A nanobody against a bacterial phosphatase

Our target is a bacterial NLI interacting factor-like phosphatase, or possibly one domain of it. The site is made mostly of loops and is rich in aspartate and glutamate, with a small aromatic patch.

Here is the target: MKAIFLDIDGVLNCDRTPNPRHFPYIVDQTLLARFRKLVEASGAHVVLTSSWRVDPIGLYAARFYEVPFGDICPDMPDEPRRTEILRWLAAHTDCSRYVVIDDEDDELDGLPLFQPSGREGLSSEICNGVLDYLAGKTNRDMRAGLITRVAENIRSAFHRNKD

And here is the starting nanobody: QVQLVESGGGLVQAGGSLRLSCAASGSIPYVDRSGWYRQAPGKQRELVAAIRYGGSPQYADSVKGRFTLSRDNAKNTVYLQMNSLKPEDTAVYYCNVKNAYHYWGQGTQVTVSS

Co-folded model of the target and the binder:
Amino acid sequence: MKAIFLDIDGVLNCDRTPNPRHFPYIVDQTLLARFRKLVEASGAHVVLTSSWRVDPIGLYAARFYEVPFGDICPDMPDEPRRTEILRWLAAHTDCSRYVVIDDEDDELDGLPLFQPSGREGLSSEICNGVLDYLAGKTNRDMRAGLITRVAENIRSAFHRNKD
Amino acid sequence: QVQLVESGGGLVQAGGSLRLSCAASGSIPYVDRSGWYRQAPGKQRELVAAIRYGGSPQYADSVKGRFTLSRDNAKNTVYLQMNSLKPEDTAVYYCNVKNAYHYWGQGTQVTVSS
């Protein structure tokens, strides 16, 4: 099987998401619709990595908004996000290919990260890149720069967020 | 509305130490990521240290081994212990807290004299 490790904040919501009442748990329906299309097209299993998963109200909110996750990444206190993801993979040896979708890159060294801008969230360009990667089209037969572009987008998004 | 308030900045001699604190004025129901950034005059803002919920602190290479990020969940407060300070650490230091929003403090000046 194929897997998507999904963060919510900065991915399925962003700085541009309307939230006039400032709810702490919110999903942008436009971004969610893009993610649903990605899941349908890829057939990937969705594993929730968001910190929403460790707060009962946050987990309820993710289900209320109908975020399409089928599993929750292990919560390992004091361990980096990378370790939690690798623990899930160790328990699911039938997972042949995966991606991480997260607007931040800390604790994710060496993982296939696709990083939306936290100002704009999950873009169609990121979704297309994820789909091609999960289909095996972006390994050795495509420009090596897709993963490099994702890393460069991480650095650019980080600068824009700091500004 | 929640406000972030930094404290602990100031003037210190090279080799000295400072402890920065960042307190929220109200309740934040969850925090995805907390951290410290800095910006020197004429330079871009850069990450100093960050921690994800339930994770371990991550540091910029320029501060590893000298700075320590910690959090007191009971007080909803984030700390940056800065040891072995150098003149190049001189900057405005900003607290950042993230959930669906990016919360920023107003910044606190750190000046390291030679």

We number each chain sequentially, without an antibody scheme. Every structure here is a model, and every effect on binding is predicted from those models rather than measured.

At the outset, the nanobody's CDR1 loop lays Y30 against the target's P24, Y25 and W52, CDR2 reaches the target's D78 and E107, and CDR3 pairs K98 with the target's D103 and E104. We compare each variant with the parent, meaning the best design so far. Mutations are always in the nanobody, and the residues they touch are the target's.

We begin in CDR3 with N99→H, where the asparagine only grazes D9 and P24. Computed binding goes down. The variant cannot be placed on the target with confidence, so we can only guess that the larger ring disturbs the loop.

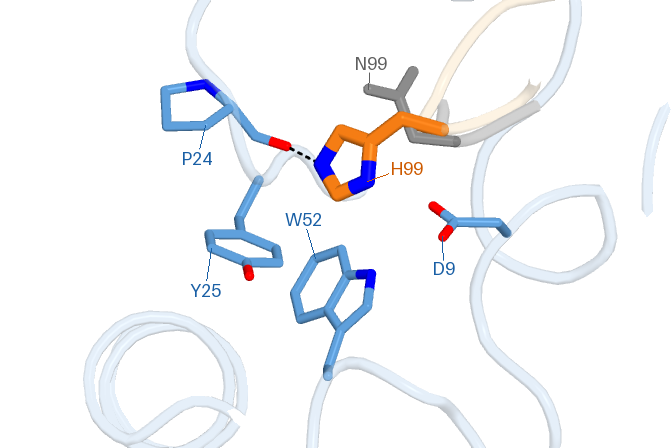
Here is N99→H, with the old side chain gray, the new one orange, and target residues D9, P24, Y25 and W52 blue. These views use one predicted model apiece and draw its polar contacts as dashes; some don't hold up in repeat predictions, and the text doesn't count them.

Next we combine V31→Y, R52→N and Q58→H. V31, in CDR1, has no consistent partner. In CDR2, R52 forms salt bridges with D102, D106 and E107, while Q58 rests against D106 and E107. Computed binding drops sharply, and no reliable pose emerges. Removing a positive charge from that acidic cluster is a likely cause, though any of the mutations could contribute.

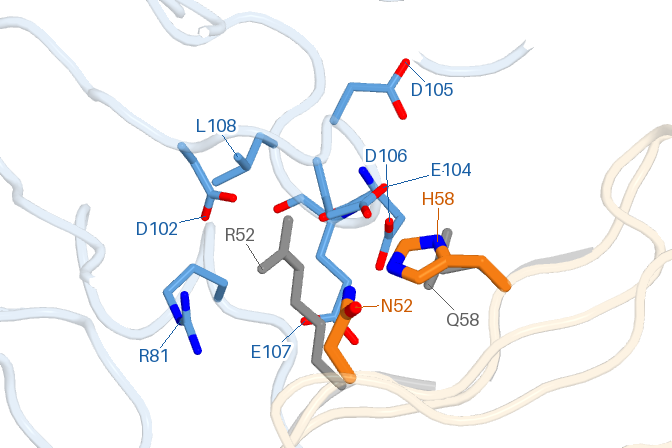
R52→N and Q58→H are overlaid on the parent's pose, near target residues R81, D102, D106 and E107.

What about R52→V alone? Besides its salt bridges, the arginine hydrogen-bonds to the backbone of E104 and D106. Computed binding goes down a long way. We have no dependable pose, but valine is short and nonpolar and can supply neither interaction. Arginine seems to suit this spot despite the target's positive R81 nearby.

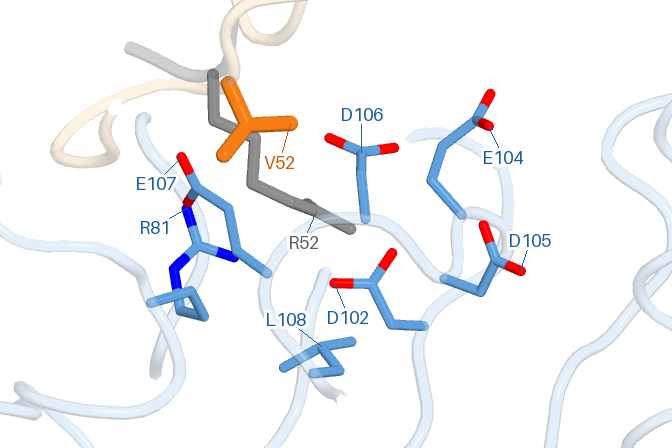
R52→V is overlaid on the parent's pose, among target residues D102, E104, D106 and E107.

Now we pair R52→N, at the acidic cluster, with Y101→Q in CDR3, where the tyrosine leans on H22. The result is a large fall in computed binding. The new contacts are uncertain, but the valine result makes the missing arginine our main suspect.

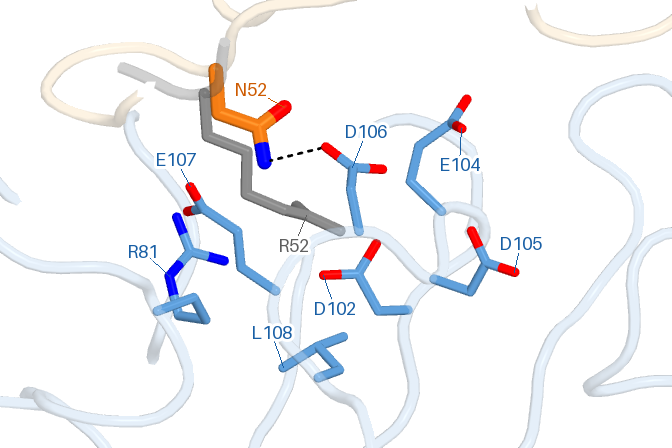
We see R52→N beside target residues R81, D102, D106 and E107.

At the same positions we try R52→K and Y101→G, changing the charged group that faces the acids and removing the ring that meets H22. Computed binding goes down, though less steeply, and the placement is again unclear. Lysine's charge may recover part of arginine's role, but we cannot separate its effect from the glycine's.

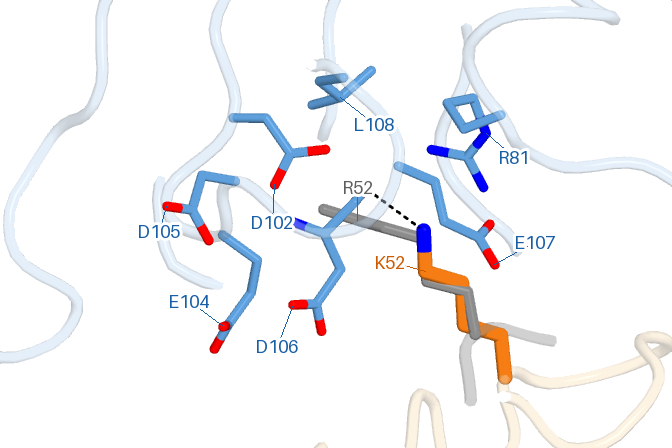
This view shows R52→K with target residues D102, E104, D106 and E107.

Still working from the starting design, we make Y101→N, replacing the ring against H22 with a small amide. Computed binding goes up, and this becomes the parent. The asparagine stays against H22 and hydrogen-bonds to N19 and the backbone of H22 and F23, while the nanobody's N99 settles onto P24. These added contacts plausibly explain the gain in this setting.

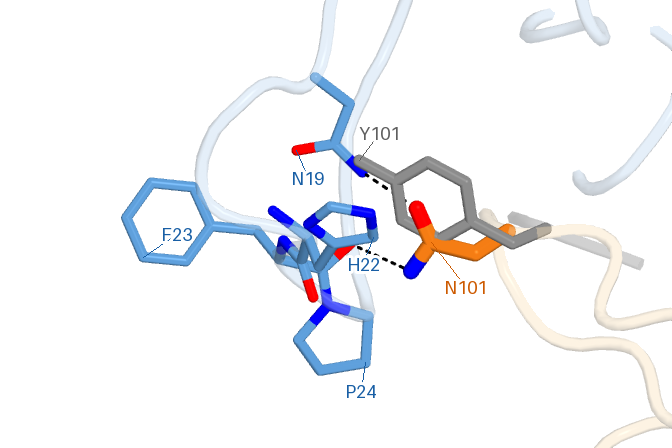
Y101→N appears with target residues N19, H22, F23 and P24.

Over in CDR1, P29→L replaces a proline that sits against P24. Computed binding stays about level, so we keep the proline. The leucine finds no lasting contact, which suggests that this touch on P24 contributes little.

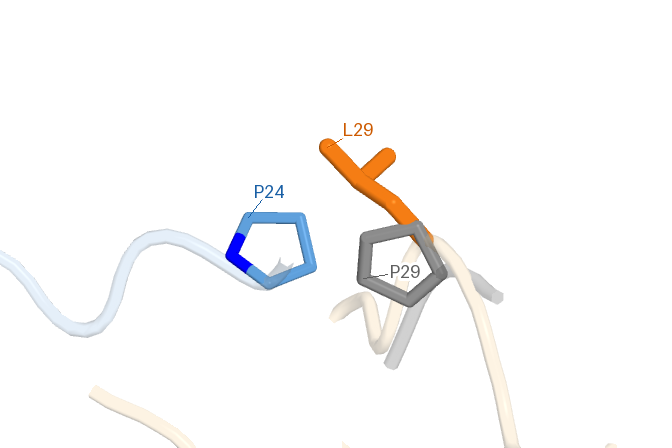
Here P29→L is drawn next to the target's P24.

In CDR2, G55→R puts a long side chain where glycine just brushes E79 and E107. There is little change in computed binding, and the parent stands. The arginine does form salt bridges with E84 and E107, but it sits near the target's positive R53, and the nanobody's R52 and G54 lose hydrogen bonds to the target backbone. Gains and losses may cancel.

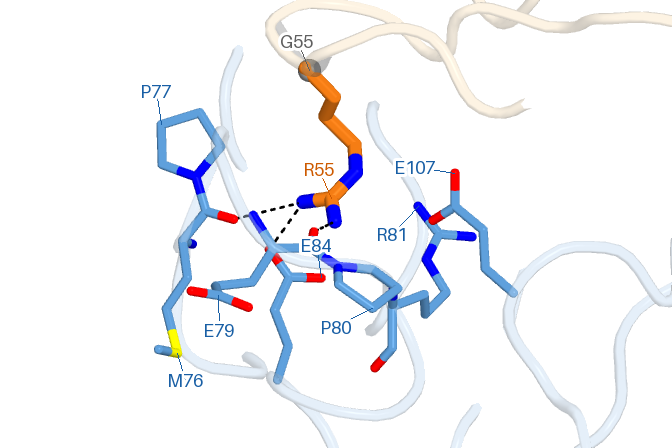
G55→R is shown near target residues E79, P80, E84 and E107, with the parent overlaid on the variant's pose.

Back in CDR3, we make A100→N. The alanine nestles against P24, and its backbone hydrogen-bonds to D9. Down goes computed binding, by a wide margin. Without a trustworthy pose the reason is tentative, but there may be too little room for a larger, polar side chain.

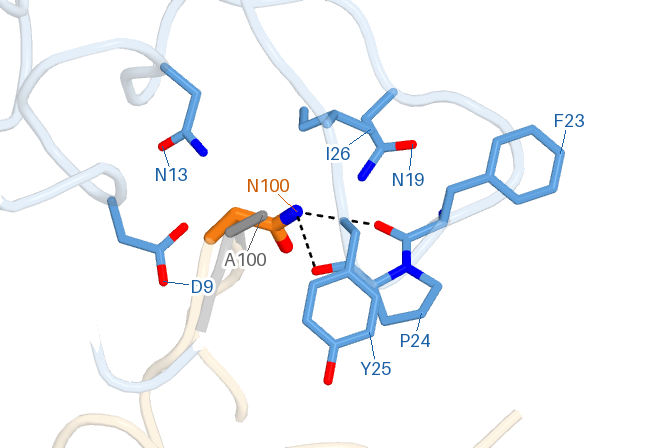
A100→N is shown among target residues D9, N13, P24 and I26.

Further along the loop comes H102→R, at a histidine that hardly reaches D15 and D103. Computed binding rises sharply, and we carry the mutation forward. The arginine forms salt bridges with D103 and E104 and lies against G118. Its length and dependable positive charge probably engage acids that a shorter, mostly neutral histidine cannot.

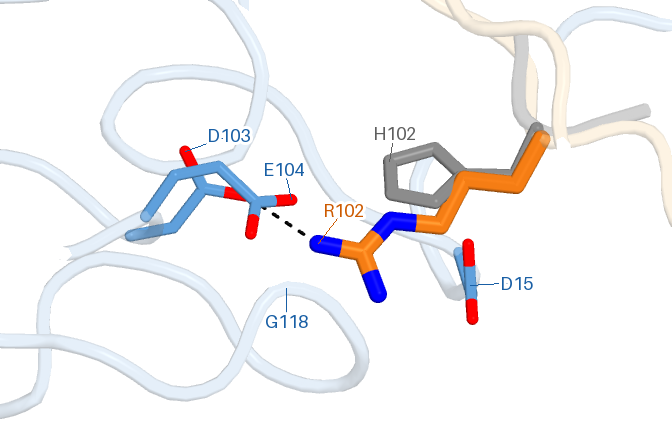
We see H102→R with target residues D15, D103, E104 and G118.

Now we change a stretch of CDR2 with Y53→F, G54→K and G55→R. The tyrosine rests on S51 and V54, while the glycines skim the target around P77 and D78. Computed binding goes up, and all three mutations join the parent. F53 lies against V54 and D55, K54 makes only glancing contact, and R55 stretches along V54 and P77 and forms salt bridges with D75 and E84. Recall that G55→R alone makes no clear difference in the earlier parent. Its new surroundings may position it better, but we cannot credit any single mutation.

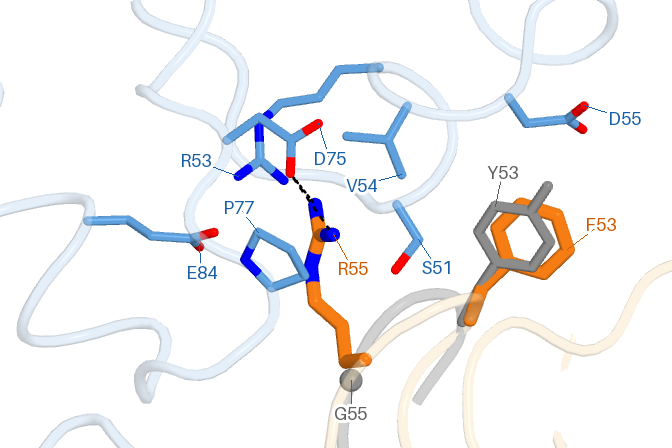
G55→R and Y53→F appear with target residues V54, D55, D75, P77 and E84.

Consider D32→N in CDR1. The aspartate touches D9 and hydrogen-bonds to S51, with its negative charge close to those of D7 and D9. With the amide, computed binding falls. N32 hydrogen-bonds to D9 instead of S51, and the nanobody's Y30, F53 and R55 lose their contacts with W52, D55 and P77, respectively. Although CDR2 gains hydrogen bonds to the target backbone, the rearrangement may cost more than relieving the repulsion saves.

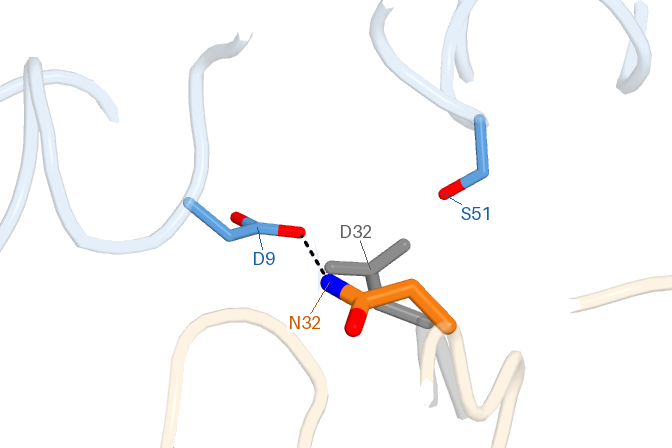
This is D32→N beside the target's D9 and S51.

A100→S adds just a hydroxyl. In this parent the alanine fits against P24 and I26, with backbone hydrogen bonds to D9 and P24. Computed binding goes down steeply. Yet serine keeps those contacts and adds hydrogen bonds, including to D9 and N13, so the local contacts do not explain the result. Burying a polar group may be costly, which would fit the asparagine result too, and the nanobody's D32, F53 and S56 also lose contacts.

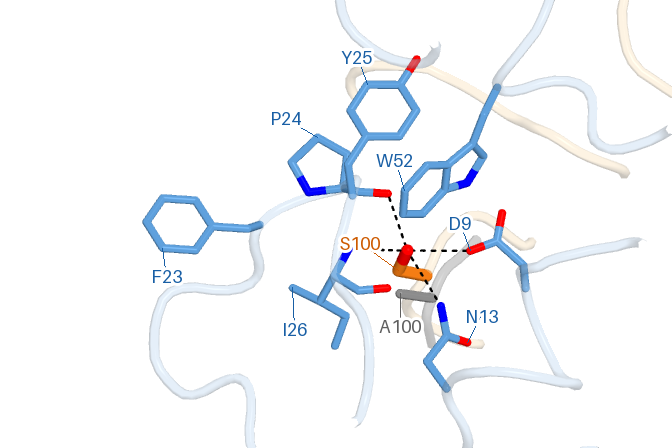
A100→S is drawn with target residues D9, N13, P24, Y25 and I26.

Next come Q58→R and N101→Y, the latter restoring the original tyrosine. The glutamine touches E107, and the asparagine hydrogen-bonds to N19 and the backbone of H22 and F23. Together they send computed binding up, and both are kept. R58 lies along E79, P80 and E107 and hydrogen-bonds to the backbone of D78. Y101 now rests on D15 and N19 and bonds to the backbone of T17, while the nanobody's A100 gives up its backbone hydrogen bonds and meets N13. Tyrosine may suit this shifted loop better than the original one, or R58 may carry the gain.

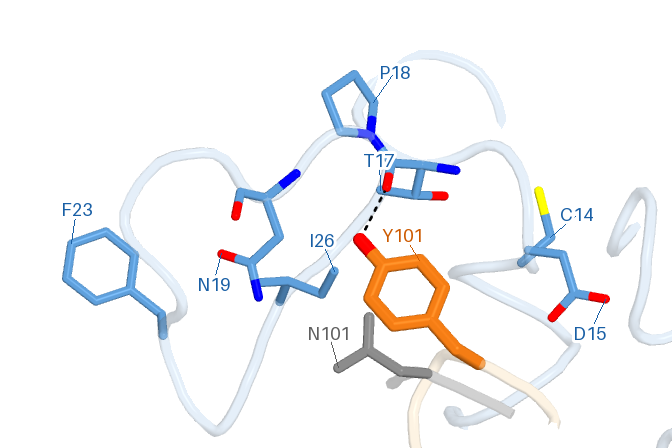
Here is N101→Y near target residues D15, T17, N19 and F23.

With Y101→S, we trade that ring against D15 and N19 for a short polar side chain. Computed binding declines. Serine scarcely reaches N19 and H22, and its neighbours loosen too, with A100 leaving N13 and R102 losing its backbone hydrogen bond to D15. The tyrosine appears to help seat this part of CDR3, and it stays.

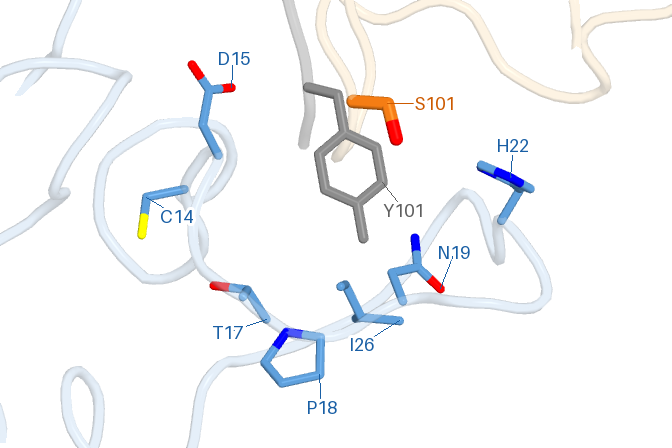
Y101→S appears among target residues D15, T17, N19 and H22.

Now take R33→D, Y101→R and R102→K together. R33, in CDR1, forms salt bridges with E104 and D106, Y101 covers D15 and N19, and R102 pairs with D15 and D103. We get a large drop in computed binding. D33 has no stable partner and R101 makes only faint contact, although K102 pairs with D103 and E104. Reversing a charge that faces acids is a likely cause, but this variant does not isolate it.

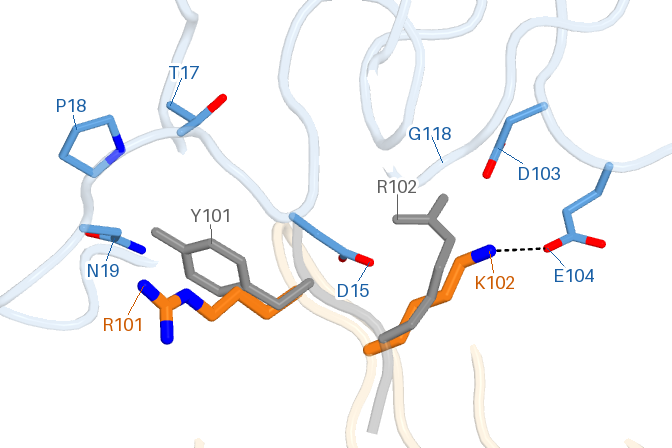
R102→K and Y101→R are shown with target residues D15, T17, N19, D103 and E104.

The best design overall therefore carries Y53→F, G54→K, G55→R, Q58→R and H102→R, with position 101 back at tyrosine. Its computed binding is far above that of the start, and its interface is modelled with confidence.

Here is its sequence: QVQLVESGGGLVQAGGSLRLSCAASGSIPYVDRSGWYRQAPGKQRELVAAIRFKRSPRYADSVKGRFTLSRDNAKNTVYLQMNSLKPEDTAVYYCNVKNAYRYWGQGTQVTVSS

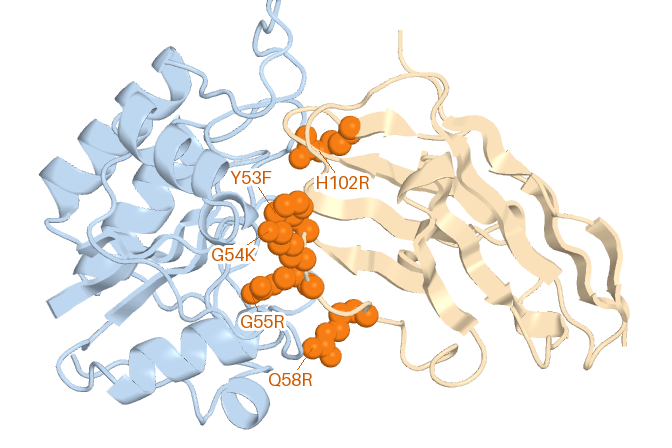
The whole complex shows the target in pale blue and the nanobody in pale orange, with side chains that differ from the start as orange spheres.

So what does this target want from a binder? The predictions favor long, positive side chains that reach its acidic loops. The clearest evidence is for arginine at nanobody positions 52 and 102. R33 and K98 also form salt bridges, though neither is tested alone, and R55 and R58 arrive in favorable combinations. Around these charges, the modelled interface uses aromatic rings at 30, 53 and 101, although the preference at 101 may depend on its neighbours, since asparagine does better in the starting design.

The predictions also favor a small, nonpolar alanine at nanobody position 100 and aspartate over asparagine at 32, despite the acids nearby. They argue against replacing R52, putting a polar side chain at 100 or histidine at 99, shrinking Y101 to serine, and probably placing an acid at 33. An added hydrogen bond or salt bridge is no guarantee of better computed binding, so weigh each against what the rest of the interface gives up.